The starting design is a 116-residue nanobody that sits against helices and an adjoining loop of its target, a DUF1440 domain-containing protein from Haladaptatus. All structures and binding outcomes here come from computation, and none has been measured.

Target sequence: MASNVKNGFVGGLFSTVVMTVFRESVSVSYPPTADFLARYVGGNPDEHPLGAFFLHALYGAVAGGFFSVAFGEGSNSALNAETEGTIAGLGYGLLLSIFGERVMLGRLVGMTLEEDESTIFHAGHAIYGIALGAWVGSRS

Starting nanobody: QVQLQESGGGLVQPGGSLRLSCAASGDVSSILHVGWYRQSPGKQRELVATIFLDGGTKHVYSVKGRFTISRENAKNAWYLQMNSLKPEDTGVYYCHAKLLLFLGSWGQGTQVTVSS

Predicted complex (target, then binder):
């Protein structure tokens, strides 16, 4: 049980980096943590790179830990654990994406993404979820 | 490390045109994309246009059809062609080179003033 949480934490951190590389290559939007810091600390979002990265990575790692606990039962289905983890992870990542866009950006920061940036935001979290789910499932 | 230098700003009448240039030096192979941002007095810096490594571009709604971002690979230079300028376009224009993991590099900015 404790090792399962650590596995999810590490998987979440890794998956956050993967998502970040994807988003930074194709998106002009800041991560929600950069926008959050700009709103509550002040300045522009680009003026908080270390804080934004730390908070984003911490959030992804904690979310990964939660996922591993929730997924940790596994399934008695015909699918292997890696496949089941990947499917569950994708769904989890998309839910986190909806939460991040609507709650973190929408309510806490007061921002709305343009349609193309919203699509990239969701695609990035789908990638996070796939990577996390495959990571956790392969180690279950 | 990437260093950026903007040029081409100035005073122009409404309806006029300016072409901004951004020259990069240093580890230019590390750049993911380059964007132009502007900061009007009393406002936060805002995106104007971006060009990605594959040549794809994005322009914000307020400048579409009037501004065009472009890149000259041989010179490690990026340009913002600004046509049909309006007083609302007045501000300091910055180029920004996006690097990995939340890193980036800013130029020092060039003033653009659109006034009668």

Numbering is sequential along each chain. In the binder's CDR3, Phe102 rests among target Thr20, Pro31, Pro49, Ala52, Phe53 and His56, while Lys98 forms a salt bridge with target Glu24. CDR1 meets the same glutamate. CDR2 covers target Val26 and Val28, and its Lys58 pairs with target Glu114, Asp116 and Glu117.

## Positions 32 and 33

What does Leu32Arg + His33Thr do in CDR1?

Predicted binding is sharply reduced. Binder Leu32 originally lies against target Glu24, and His33 hydrogen-bonds to the backbone of target Glu24 and Ser27. The shorter threonine may not reach that backbone, but the mutant cannot be placed reliably, so neither substitution can be singled out.

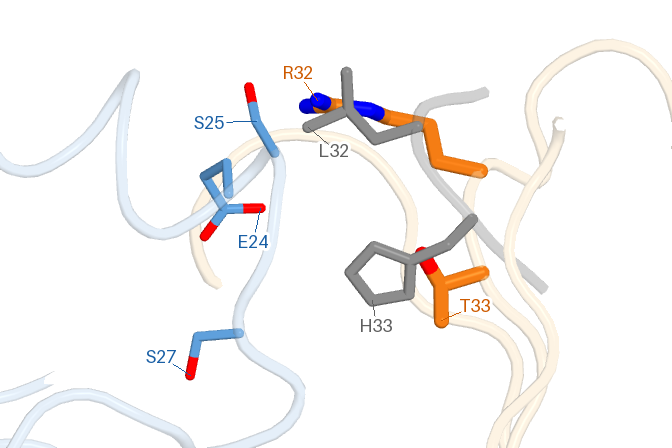
Leu32Arg + His33Thr near target Glu24, Ser25 and Ser27, with old side chains gray, new ones orange and target residues blue. Here and below, any dashes link polar atoms that lie close in one sampled model; a bond that most other predictions lack is treated as absent in the text.

## Position 56

How does Gly56Arg fare in CDR2?

It is predicted to strengthen binding, and the mutant becomes the incumbent, the best design so far and the base for further substitutions. Glycine makes no lasting contact, whereas arginine hydrogen-bonds to the backbone of target Val26, plausibly thanks to its reach. Binder Phe52 also gains contact with target Ser27, although Lys58 loses its salt bridge to target Glu117.

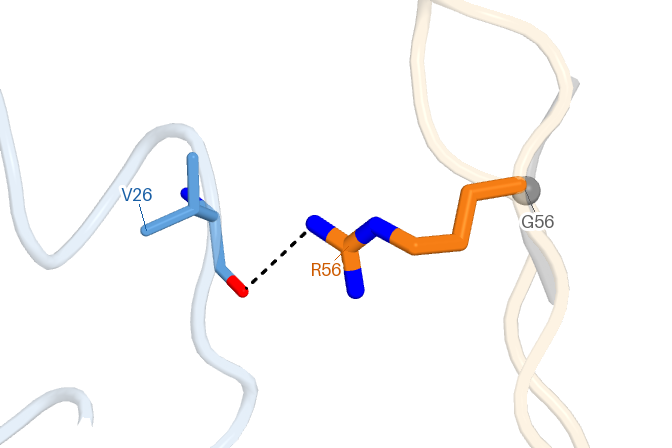
Gly56Arg beside target Val26.

## Positions 32, 33 and 52

What follows from Leu32Tyr + His33Glu + Phe52Asn?

This mutant is predicted to bind far worse, and its position on the target is uncertain. In the incumbent, Phe52 covers target Val26, Ser27 and Val28. Losing that ring could be costly, as could bringing an acid close to target Glu24.

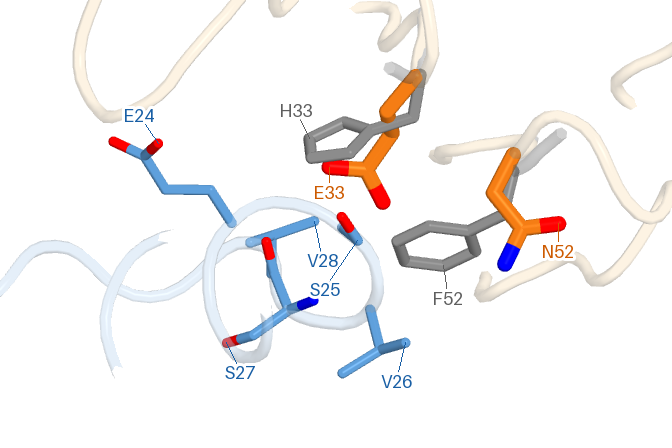
His33Glu + Phe52Asn, laid onto the incumbent's pose, with target Glu24 through Val28.

## Positions 54 and 104

Does Asp54Ala + Gly104Ser make a difference?

Predicted binding is improved, and both substitutions join Arg56 in the incumbent. Binder position 54, in CDR2, has no steady partner before or after, while Ser104 in CDR3 only grazes target Asp46. Removing a negative charge may suit this acidic site, but the contacts explain little.

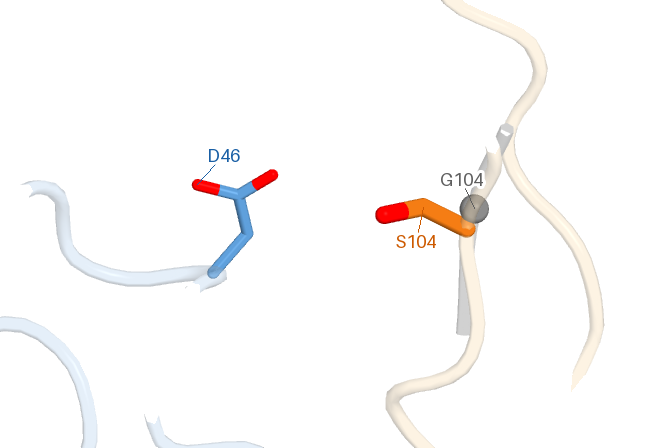
Gly104Ser beside target Asp46.

## Positions 50 and 98

How does the complex respond to Thr50Asp + Lys98Glu?

The pair is predicted to destabilize it greatly, and no dependable binding geometry emerges. Binder Thr50 normally touches target Val28, and Lys98 pairs with target Glu24. A charge against the valine and repulsion between the glutamates are both plausible penalties.

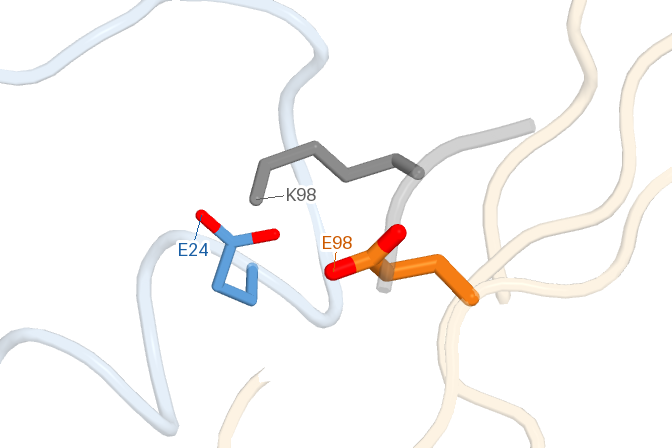
Lys98Glu beside target Glu24.

## Positions 32, 102 and 104

What happens with Leu32Met + Phe102Ala + Ser104Tyr?

The mutant underperforms badly in silico and has no trustworthy pose. In the incumbent, Leu32 meets target Glu24 and Ser25, Ser104 skims target Asp46, and Phe102 nestles by target Pro31 and Phe53. Alanine probably leaves that largely nonpolar site unfilled, though the other substitutions may contribute.

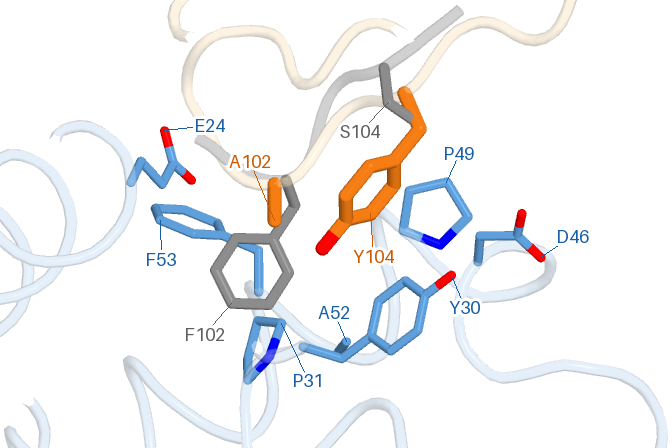
Phe102Ala + Ser104Tyr with target residues including Pro31, Asp46 and Phe53.

## Position 32

What does Leu32Trp do alone?

It is predicted to weaken binding. Tryptophan keeps leucine's contacts with target Glu24 and Ser25 and adds Val21, while binder Leu101 and Leu103 pick up target Phe53 and Pro49, respectively. However, binder Leu100 leaves Val21, and His33 and Leu101 lose their hydrogen bonds with Glu24. In this background, the added packing apparently fails to repay those losses.

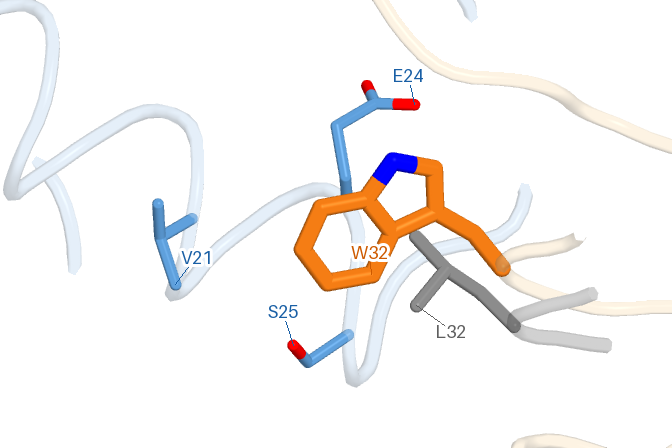
Leu32Trp with target Val21, Glu24 and Ser25.

## Positions 50, 52 and 102

Where does Thr50Leu + Phe52Tyr + Phe102Leu lead?

Predicted binding is greatly reduced, and the mutant's placement is unresolved. Binder Thr50 and Phe52 share target Val28 in the incumbent, so larger side chains might crowd that loop. Phe102 simultaneously gives up its ring beside target Phe53, and these effects cannot be separated.

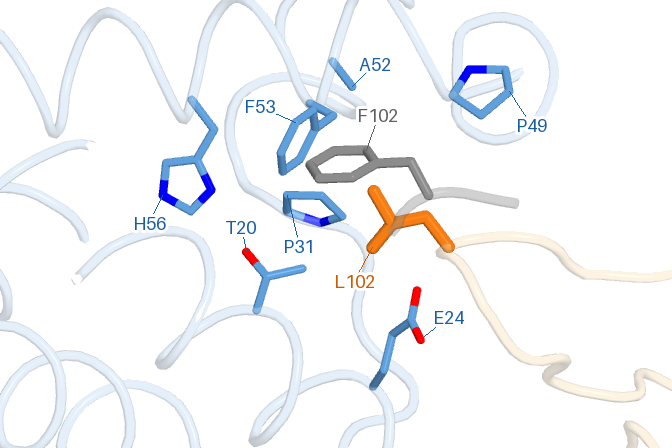
Phe102Leu with target residues including Thr20, Pro31, Phe53 and His56.

## Position 103

How does Leu103Phe compare with the incumbent?

It underperforms in silico. Where leucine has no steady contact, the new CDR3 ring reaches target Pro49 and Leu50, and binder Ser104 gains a hydrogen bond to target Asp46. Meanwhile, binder Leu32 loses target Ser25, His33 its bond to the Glu24 backbone, and Lys58 its contact with target Val28. The local gain may come at the expense of fit elsewhere.

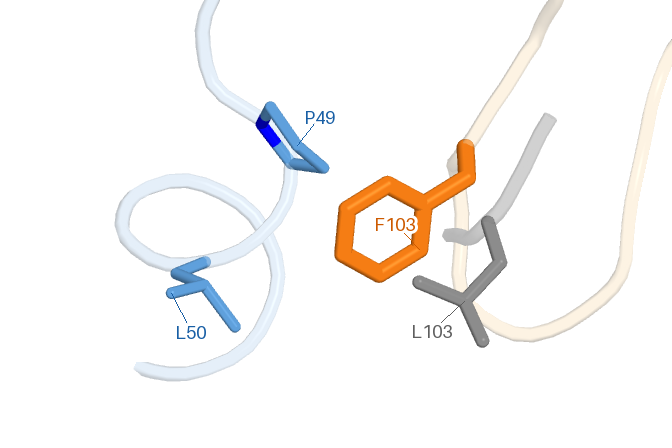
Leu103Phe with target Pro49 and Leu50.

## Positions 96 and 102

What comes of His96Asp + Phe102Leu in CDR3?

The mutant is predicted to bind much worse. Leu102 touches target Glu24, Pro31 and Pro49 but misses Thr20, Ala52, Phe53 and His56, which phenylalanine reaches. Binder Lys98 also loses its salt bridge to Glu24. Position 96 has no lasting target contact either way, though an aspartate there could distract the nearby lysine.

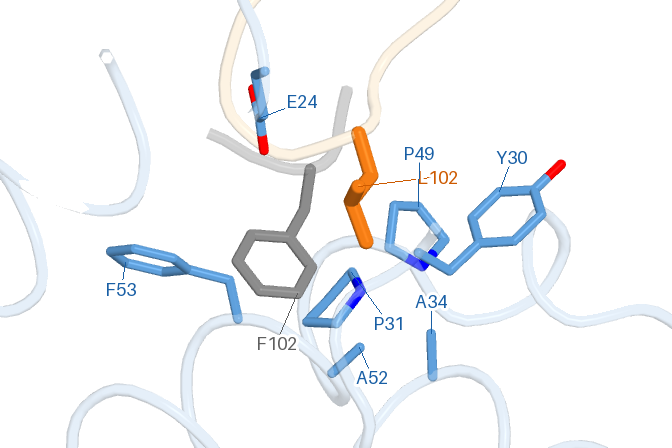
Phe102Leu with target residues including Glu24, Pro31, Pro49 and Phe53.

## Positions 32, 101 and 104

What is the effect of Leu32Ile + Leu101Glu + Ser104Ala?

Together they are predicted to weaken binding severely, leaving no reliable model of the interface. The backbone of binder Leu101 hydrogen-bonds to target Glu24 in the incumbent, so a glutamate here may bring like charges together. The subtler changes beside target Ser25 and Asp46 could also matter.

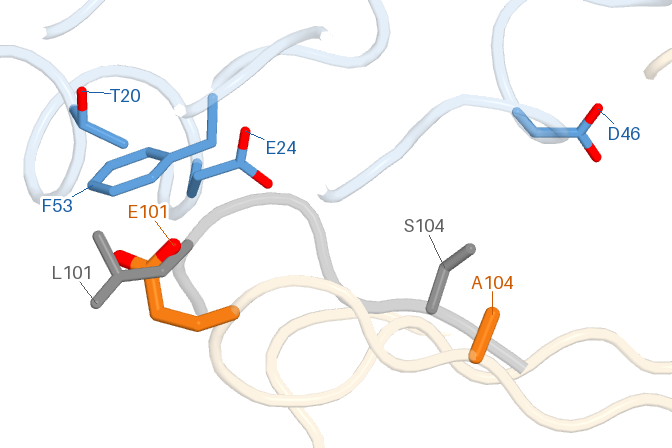
Leu101Glu + Ser104Ala with target Thr20, Glu24, Asp46 and Phe53.

## Positions 101 and 102

How does Leu101His + Phe102Ile turn out?

Predicted binding is reduced by a wide margin. His101 keeps the backbone bond to target Glu24 and adds contacts with Glu24, Pro31 and Phe53. Ile102, however, lies on target Pro49 and Leu50, away from phenylalanine's seat, and binder Leu100 loses target Val21. A neighboring histidine seems a poor replacement for the nonpolar ring.

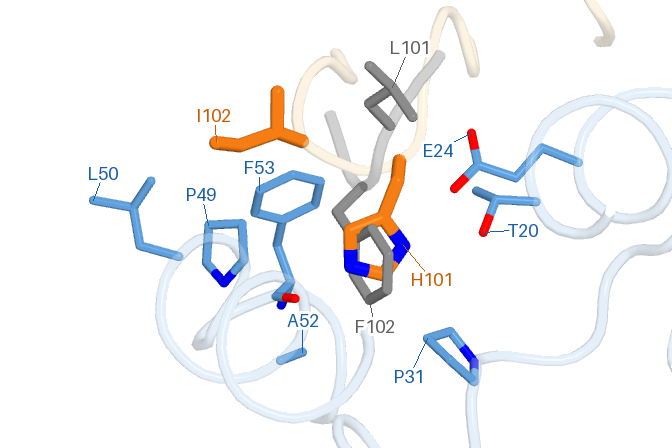
Leu101His + Phe102Ile with target residues including Glu24, Pro49, Leu50 and Phe53.

## Positions 56, 98 and 104

What does Arg56Thr + Lys98Arg + Ser104Lys bring?

It is predicted to destabilize the complex. Binder Lys104 and Lys58 gain salt bridges to target Asp46 and Glu117, respectively, but Thr56 lacks arginine's bond to target Val26. Arg98 reaches target Tyr30 and the Val28 backbone without pairing with Glu24. These losses, with reduced packing on target Ser25 and Val28, may outweigh the gains.

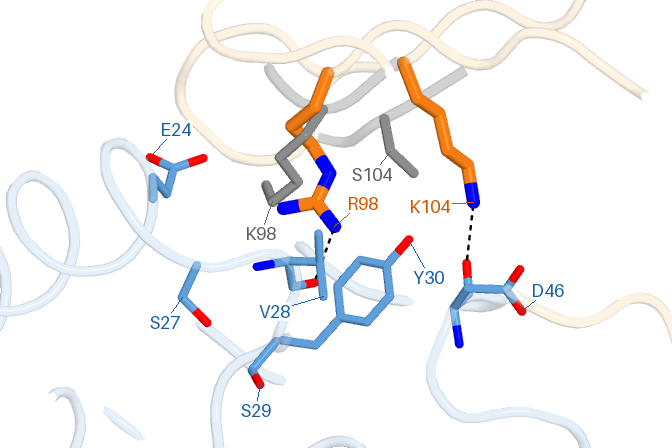
Lys98Arg + Ser104Lys with target residues including Glu24, Val28, Tyr30 and Asp46.

## Positions 32, 98 and 103

How does Leu32Trp + Lys98Arg + Leu103Phe fare?

It outperforms the incumbent in silico, and all three substitutions are carried forward. Trp32 adds target Val21, and Phe103 adds target Pro49 and Leu50. Here Arg98 keeps the salt bridge to target Glu24 while resting on Tyr30 and bonding to the backbone of Val28 and Ser29.

Each substitution has appeared in a mutant predicted to bind worse, so context matters. Arginine can donate hydrogen bonds in several directions, perhaps offsetting those that binder His33 and Leu101 again lose with Glu24.

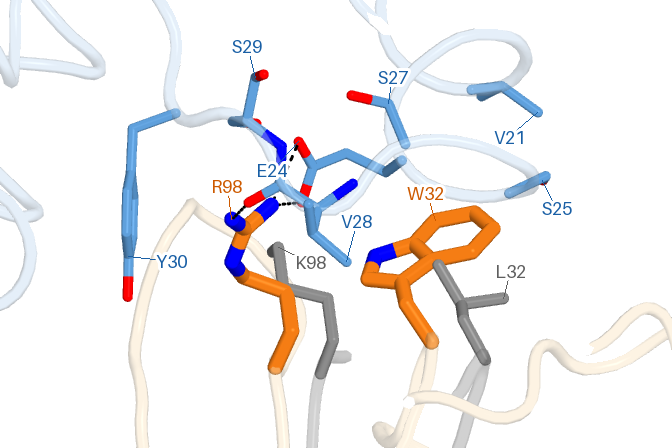
Leu32Trp + Lys98Arg with target residues including Val21, Glu24, Val28, Ser29 and Tyr30.

## Position 53

What does Leu53Ile do in CDR2?

Predicted binding is essentially unchanged, so the incumbent stays. Leucine has no steady partner and isoleucine merely brushes target Ser25, consistent with a conservative swap at the rim of the interface.

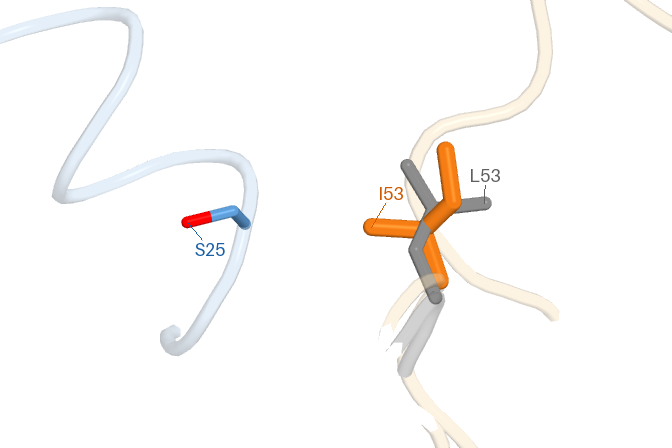
Leu53Ile beside target Ser25.

## The design and its target

The best design carries Leu32Trp + Asp54Ala + Gly56Arg + Lys98Arg + Leu103Phe + Gly104Ser. It is predicted to bind far better than the start, with moderate confidence in the modelled interface.

Final nanobody: QVQLQESGGGLVQPGGSLRLSCAASGDVSSIWHVGWYRQSPGKQRELVATIFLAGRTKHVYSVKGRFTISRENAKNAWYLQMNSLKPEDTGVYYCHARLLLFFSSWGQGTQVTVSS

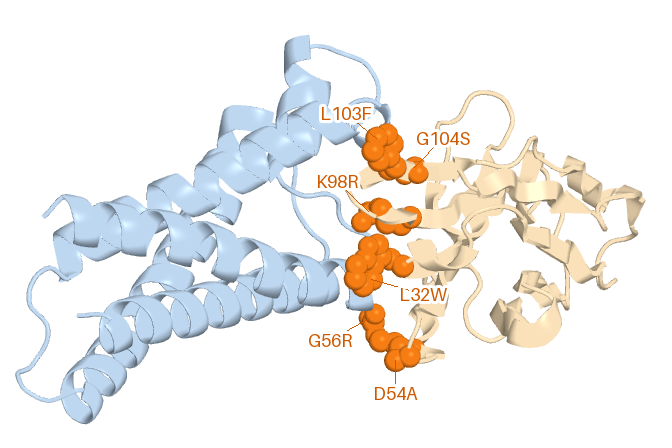
The whole final complex, with the target pale blue, the binder pale orange and the substituted side chains as orange spheres.

What does this target want from a binder?

The predictions favor aromatic packing supported by positive charge. Binder Phe102 fills the site around target Pro31 and Phe53, while Phe52, His33 and the small Thr50 cover the stretch around target Val28. Long basic side chains suit position 98 against target Glu24, position 56 against the target's Val26 backbone, and position 58 against target Glu114, Asp116 and Glu117. Binder Ser104 and Trp106 add hydrogen bonds to target Tyr30 and Asp46, respectively. Trp32 and Phe103 are favored together with Arg98, though neither is favored alone.

The predictions argue against replacing Phe102 or introducing acids at binder positions 33, 50, 96, 98 and 101, although each of those changes appears only alongside others. They also disfavor new contacts that cost the hold on target Glu24 and the neighboring loop without enough compensation.